Q: What surface does the binder cover on this target, the BTB domain of the putative BTB/POZ domain and WD-repeat protein R154 from Acanthamoeba polyphaga mimivirus?

A: A largely hydrophobic patch on the target's helices, bordered by a strand and by loops carrying polar and acidic side chains. The structures and outcomes here are a model's plausible guesses, not measurements.

Q: The target is: SDLQLIVEDSNESIVLNVHRNILYFSCDFFKKLLIGQFSETNDKSIKIIVHNAKITSCVIKNFYGIDDKLPE

The starting design, a 91-residue minibinder, is: SKKLKKEIVKTARQLFRAAVKLRKLIRKLEKENKNGDEEIEKEIKELKKMNLKALSIIFPLLVKKNISIKTIKKLIKKAKKMKNKIKKVLQ

Modelled complex:
């Protein structure tokens, strides 16, 4: 992996080790977030603040073909 | 408000469930299209565009932003429309 993605809501923080290129091509949100971030001098860690960290993390894992069970 | 946040999460969950099913359909079509039939490849391409569009709606809902309630409600409406569109394709 080349990026630590920190997914945080009011209850918890979930750390995912991910790849910039996979995020960039999987979702327009990340494409916009990562424009200009493929340089070696860019941040190794990005934090996103979300309404639900578990659901958001499940969505990100789905980019990799991982189908985690959605929380209630 | 607490009620709006619950609707955001519920709507994002529902659209994501539909998007997961759509991705499974895409994988099935890719496996079945061993011979590279052009009509099937066209269908796969259109489904992939739909899946990417669904994800482009899910993330603005899930990410906390300082945006107006009016804009949030428009995103919720857009997500519900996309969910229904995907469900029709899946039937």
């Amino acid at each position: 992996s080349d990026l630590q993605l920190i997914v945080e809501d009011s209850n918890e923080s979930i750390v995912l080790n991910v790849h910039r290129n996979i995020l960039y091509f999987s979702c327009d949100f990340f494409k916009k977030l990562l424009i200009g971030q493929f340089s070696e001098t860019n941040d190794k860690s990005i934090k996103i603040i979300v309404h639900n960290a578990k659901i958001t993390s499940c969505v990100i894992k789905n980019f990799y073909g991982i189908d985690d069970k959605l929380p209630e | 408000s607490k009620k709006l946040k619950k609707e955001i999460v519920k709507t994002a969950r529902q659209l994501f469930r539909a998007a997961v099913k759509l991705r499974k359909l895409i994988r099935k079509l890719e496996k079945e299209n061993k011979n590279g039939d052009e009509e099937i490849e066209k269908e796969i391409k259109e489904l992939k565009k739909m899946n990417l569009k669904a994800l482009s709606i899910i993330f603005p809902l899930l990410v906390k932003k300082n945006i107006s309630i009016k804009t949030i409600k428009k995103l919720i409406k857009k997500a519900k429309k996309m969910k229904n569109k995907i469900k029709k394709v899946l039937q």

How do they meet?

A: The binder's first helix runs past target H51, N62 and L70. Its second helix sets F59 among target F29, F30, V59 and F63, and the following loop pairs with target I49. Below, mutated residues are always the binder's, and the partners they touch are the target's. Each design is compared with its parent, the best so far.

Q: What do K5T, F16L, V20L and K64V do? In the first helix, K5 touches H51, F16 lies on C58, V59, N62 and L70, and V20 grazes N62 and D67. Loop residue K64 pairs with I49 through the backbone.

A: Computed binding holds level, so the parent stays. L16 loses N62, L20 reaches L70, and T5 and V64 keep the old contacts. Backbone pairing presumably doesn't need lysine.

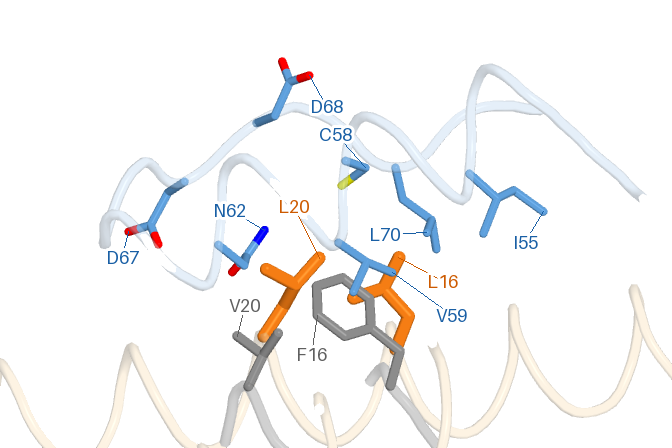
F16L and V20L near target C58, V59, N62 and L70, with old side chains gray, new ones orange and target residues blue. Each close-up shows one of several predicted models, with close polar atoms joined by dashes; some don't hold up in repeat predictions, and the text doesn't count them.

Q: And R23H with L55K? R23, in the first helix, hydrogen-bonds to N62; L55, in the second, rests on F63.

A: The pair is predicted to be tolerated, but isn't kept. H23 has no lasting contact, while K55 still meets F63, perhaps through the greasy stem of lysine.

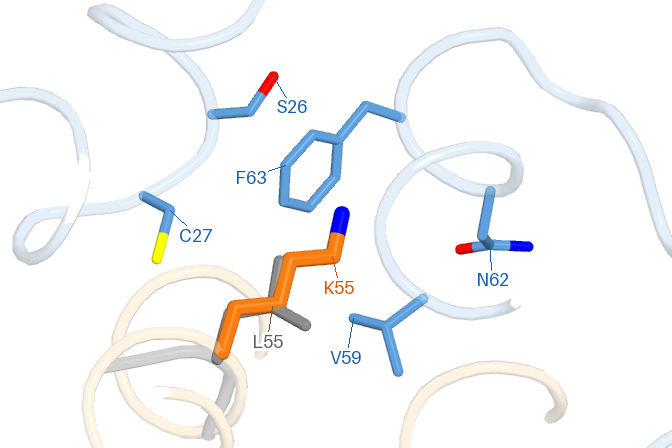
L55K beside target V59, N62 and F63.

Q: What about F16N, R17W and K64F? F16 and its neighbor R17 both touch L70, and K64 lies along I49, V50 and H51.

A: This design is inferior by the score. N16 hydrogen-bonds to N62 but leaves C58, W17 only brushes K69, and F64 keeps the pairing. Thinner packing around L70 may be the cost.

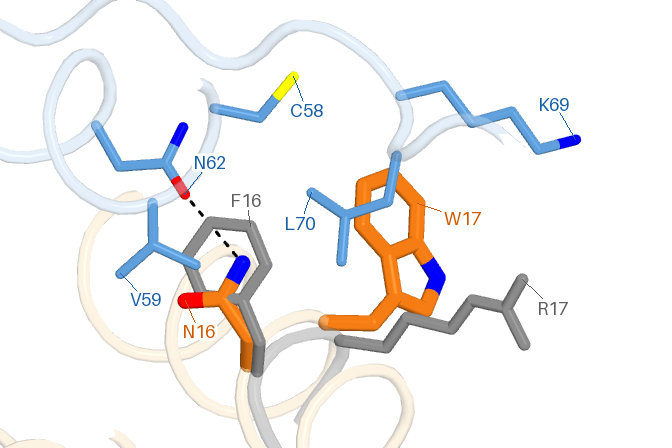
F16N and R17W near target N62, K69 and L70.

Q: Take F16E, L55R, F59E and L62F. F16 and L55 cover V59 and F63 respectively, F59 fills the hydrophobic patch, and L62, ending the second helix, touches I55 and T56.

A: Computed binding goes down sharply, and the model cannot place the binder reliably. Burying charges against nonpolar surface, especially at binder position 59, is a likely cause, though no mutation is isolated.

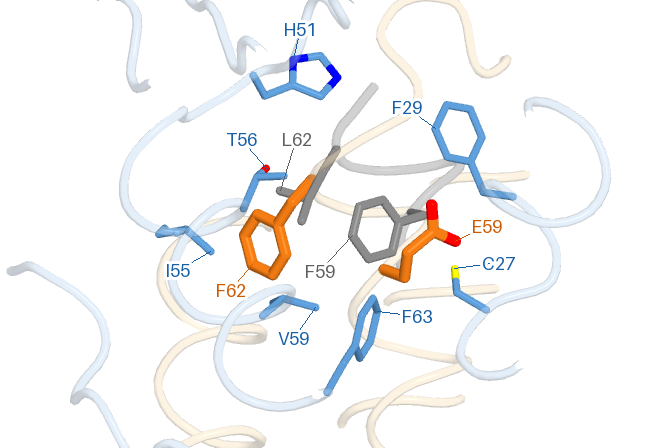
F59E and L62F with target F29, I55, V59 and F63.

Q: How about V9I, F16L and R27K, all in the first helix? V9 touches N52, F16 spans C58 to L70, and R27 forms a salt bridge with D67.

A: The score barely moves, and the parent stands. I9 keeps N52, K27 keeps the bridge, and L16 again loses only N62. The aromatic ring seems dispensable there.

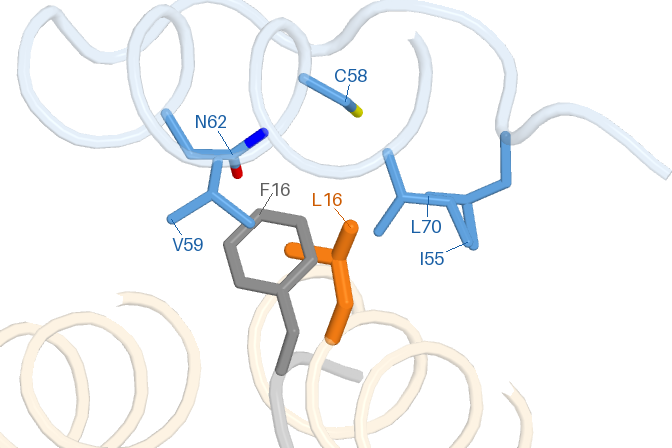
F16L among target C58, V59, N62 and L70.

Q: Suppose V9I and R27K come with F16T and L55F, where L55 touches F63?

A: That is superior by the score and becomes the parent. F55 covers V59 and F63, T16 retains V59 and L70, I9 shifts to H51, and K27 loses its bridge. Binder S56 now hydrogen-bonds to the D28 backbone. Since V9I and R27K made no difference alongside F16L, the redistribution of bulk between positions 16 and 55 may improve the fit.

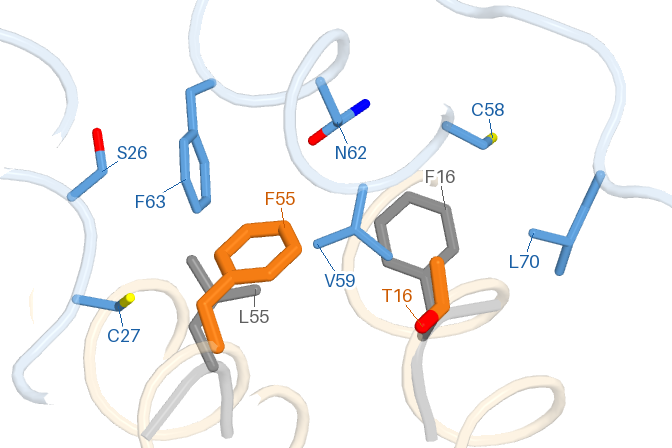
L55F and F16T around target V59, F63 and L70.

Q: On that parent, what of R23L, K27Q and I58V? R23 hydrogen-bonds to N62, K27 has no regular partner, and I58, in the second helix, touches V59.

A: It is less likely to bind, by the model. L23 only skims N62 and G65, Q27 skims G65, and V58 hardly reaches V59. Histidine at 23 gave up the hydrogen bond harmlessly, so the losses may be cumulative.

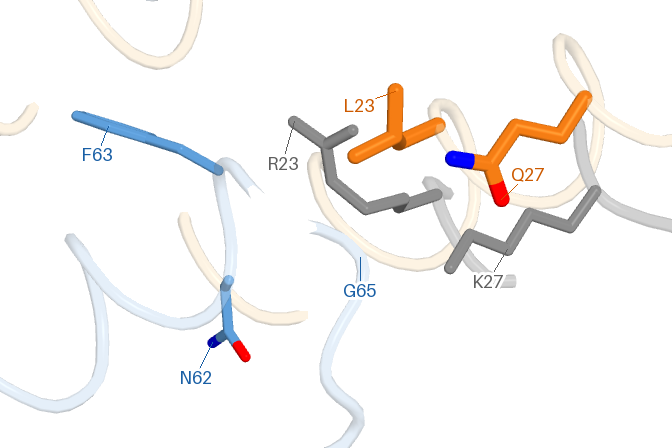
R23L and K27Q near target N62 and G65.

Q: Consider R13L, R23S, K24R and S56V. In the first helix, R13 touches L70 and E72 and bonds to the P71 backbone, R23 bonds to N62, and K24 grazes D67. S56, in the second, bonds to the D28 backbone.

A: The set is predicted to be severely damaging. S23 still bonds to N62 and R24 bridges to D67, but V56 loses D28. L13 lies on I55 and L70, leaving P71 to binder R17. Removing polar side chains at 13 and 56 plausibly outweighs the new bridge.

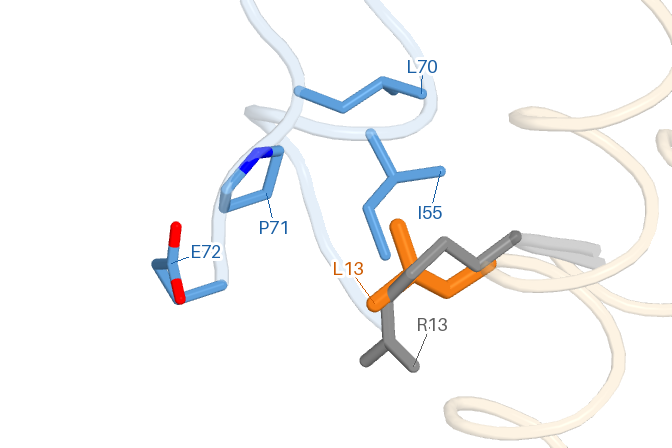
R13L with target I55, L70, P71 and E72.

Q: What happens with R13H, L52I and F55T? R13 bonds to P71; in the second helix, L52 touches S26 and C27, and F55 covers V59 and F63.

A: Computed binding is about unchanged, so none carries forward. H13 preserves the P71 bond, and I52 keeps only S26. T55 touches C27, V59 and F63 and bonds to the S26 backbone, which may compensate for its smaller size.

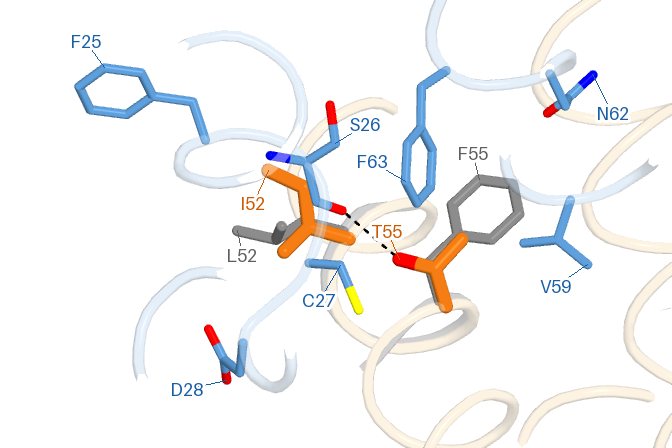
F55T and L52I near target S26, C27, V59 and F63.

Q: And R13L, F55M and V63W? R13 and F55 sit as before, and V63, in the loop, touches F29.

A: By the model, this is far less likely to bind. W63 extends to L33 and I48, M55 loses V59, L13 cannot hydrogen-bond to P71, and binder S56 leaves D28. The tryptophan may push the second helix aside, but R13L is also suspect, having appeared in another steep predicted drop.

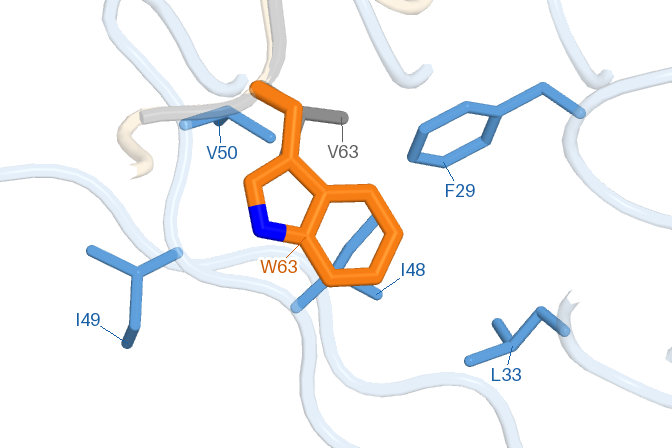
V63W beside target F29, L33 and I48.

Q: What about S56N and F59I? S56 bonds to the D28 backbone, and F59 contacts C27, F29, F30, T56, V59, I60 and F63.

A: Computed binding goes up, making this the new parent. N56 keeps the bond and adds C27. I59 gives up T56 and I60 but holds the rest. A compact branched side chain may seat the helix better, or asparagine may suit the rim; the two effects can't be separated.

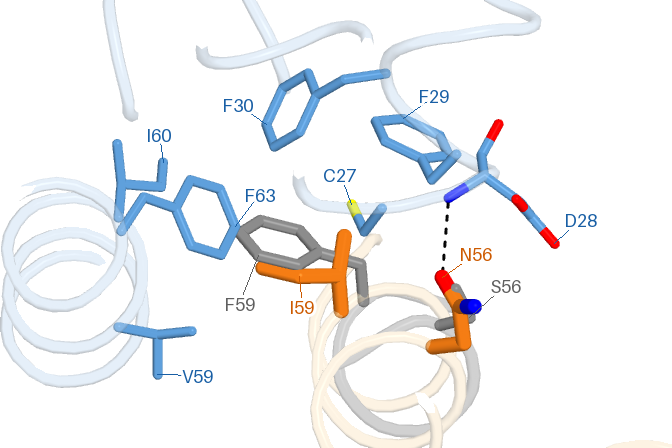
F59I and S56N against target C27, D28, F29 and F63.

Q: How do K5T and K64V fare here? K5 touches H51, and K64 pairs with I49.

A: They are predicted to be tolerated, with no gain to keep. T5 hardly meets H51, and V64 preserves the pairing. Neither lysine's charge appears important.

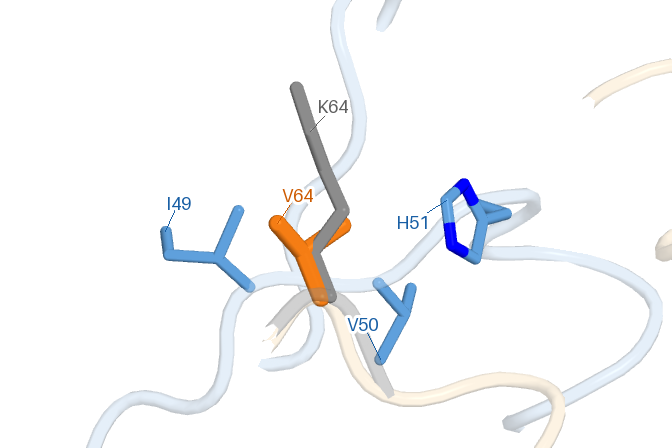
K64V along target I49, V50 and H51.

Q: Take R17K, R23E, I58M and L62E. R17 touches L70, R23 engages N62, G65 and D67, and I58 touches V59. L62 lies on I55 and T56, with a backbone bond to H51.

A: The result is markedly inferior by the score. K17 keeps L70, M58 adds I55, and E62 bonds to N52 and T56, but E23 nearly loses contact and binder K24 loses a bridge to D67. An acid near D67 probably repels it, and E62 may be costly to bury.

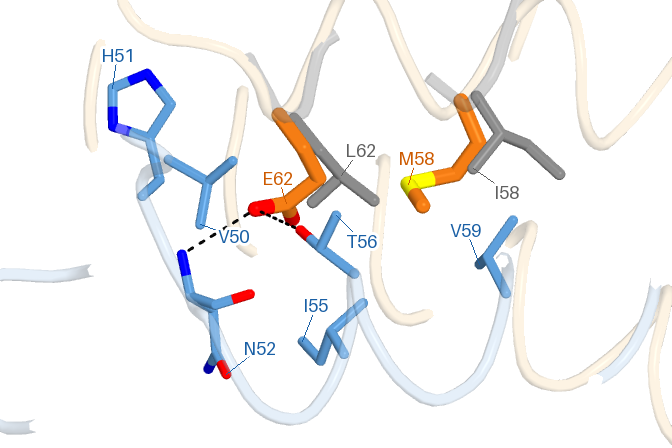
L62E and I58M near target N52, I55, T56 and V59.

Q: What do F55L and V63I do? F55 covers V59 and F63, and V63 touches F29.

A: Predicted binding is much the same, and the parent remains. L55 keeps both partners and adds N62; I63 stays on F29. Similar hydrophobic side chains seem interchangeable here.

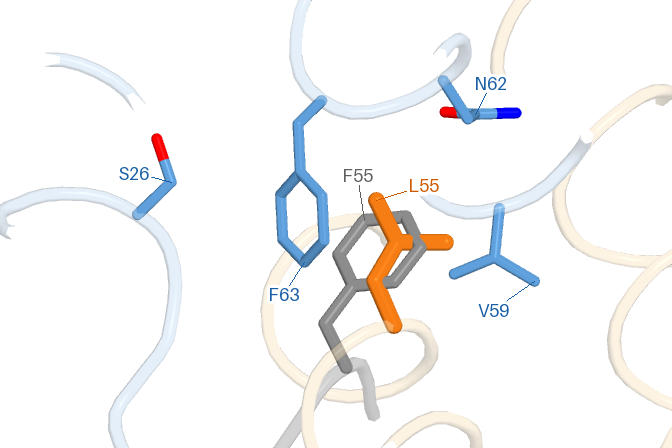
F55L with target V59, N62 and F63.

Q: And I8L, R23T and L62S? I8, early in the first helix, touches H51, R23 engages N62 and D67, and L62 lies on I55 and T56.

A: The design ties with the parent by the score and isn't adopted. L8 keeps H51, and T23 still bonds to N62. S62 retains only the backbone bond to H51, so leucine's packing there appears optional.

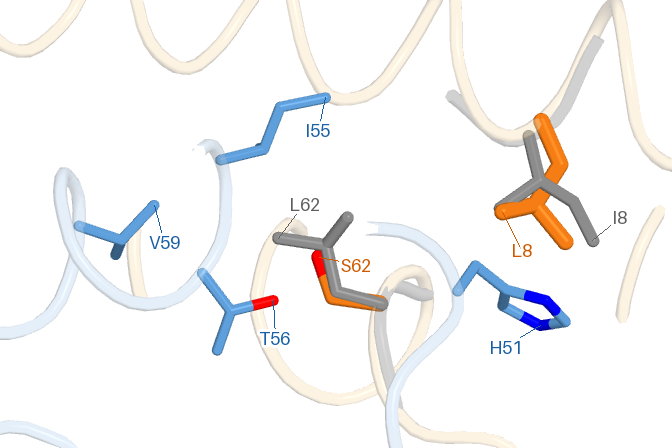
L62S and I8L near target H51, I55 and T56.

Q: What about R23G, L61I, L62I and V63E? R23 bonds to N62, L61 in the second helix grazes H51, L62 bonds to H51, and V63 touches F29.

A: These are predicted to be highly damaging, and no dependable binding arrangement emerges. Glutamate would face the F29 ring, while glycine and the isoleucines could weaken the helices; any might be responsible.

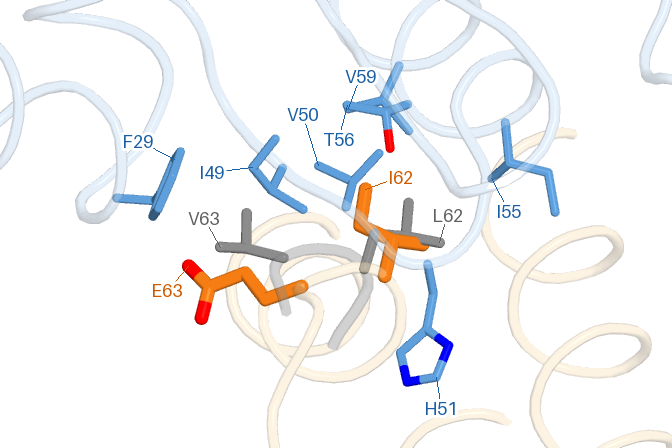
L62I and V63E near target F29, H51 and I55.

Q: Consider K49R, F55L and K64T. K49, in the second helix, has no regular partner, F55 covers V59 and F63, and K64 pairs with I49.

A: It is more likely to bind, by the model, and takes over as parent. T64 keeps the pairing and adds a side-chain hydrogen bond to the I49 backbone. L55 adds N62, R49 stays clear, and binder R17 bridges to E72. With F55L neutral alongside V63I, threonine's hydroxyl, which valine lacks, is a plausible but unproven source of the gain.

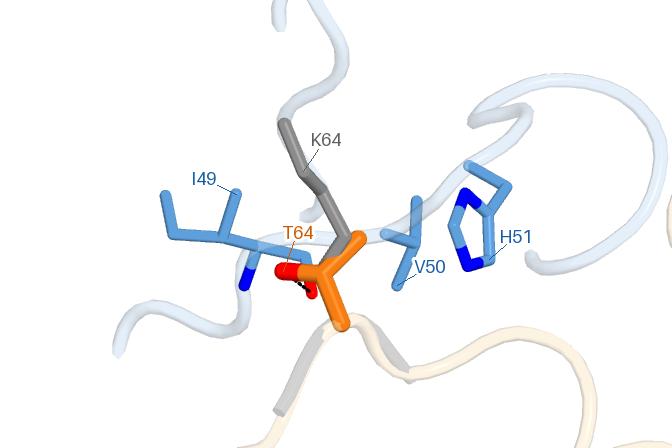
K64T along target I49, V50 and H51.

Q: How about K27A, I59V and L62A? K27 now bridges to D67 and bonds to the G65 backbone, I59 fills the hydrophobic patch, and L62 lies on I55 and T56.

A: Computed binding goes down, so the parent stays. A27 loses its contacts, binder V59 no longer reaches target V59, and A62 keeps just its backbone bond. Since serine at 62 was tolerated, the underfilled patch or the lost bridge seems the likelier cause.

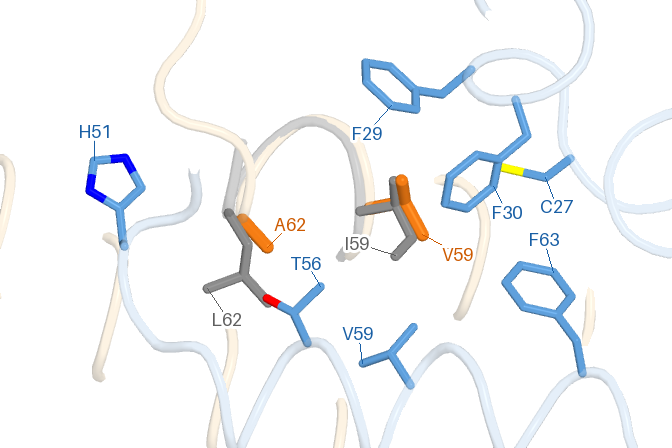
I59V and L62A with target F29, H51, V59 and F63.

Q: Which design is best overall?

A: The one carrying V9I, F16T, R27K, K49R, S56N, F59I and K64T, with position 55 back to leucine. It is far superior to the start by the score, and its predicted interface is confident. Its sequence is: SKKLKKEIIKTARQLTRAAVKLRKLIKKLEKENKNGDEEIEKEIKELKRMNLKALNIIIPLLVTKNISIKTIKKLIKKAKKMKNKIKKVLQ

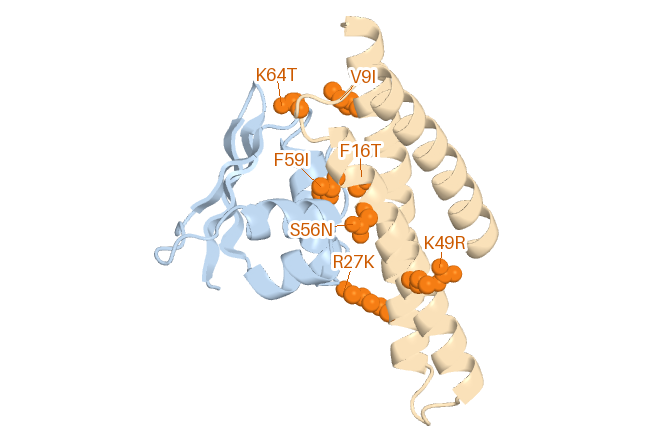
The final complex, with the target pale blue, the binder pale orange and side chains that differ from the start as orange spheres.

Q: What does this target want from a binder?

A: The predictions favor a hydrophobic center: isoleucine at binder 59 against target F29, F30, V59 and F63, with valine or isoleucine at 63. Leucine or phenylalanine suits binder 55, though that position is forgiving, and threonine is enough at 16.

Around the rim they favor hydrogen bonds to the target's backbone, from asparagine at binder 56 to D28 and threonine at 64 to I49, along with the main-chain link from 62 to H51. Basic side chains at binder 17, 23, 24 and 27 complement target E72 and D67, and arginine or histidine suits 13.

They disfavor designs with acids at binder 16, 23, 59, 62 or 63, leucine at 13, tryptophan at 63, or several shortened interface side chains at once. Those warnings all come from combined mutations, so the blame on any one remains an inference.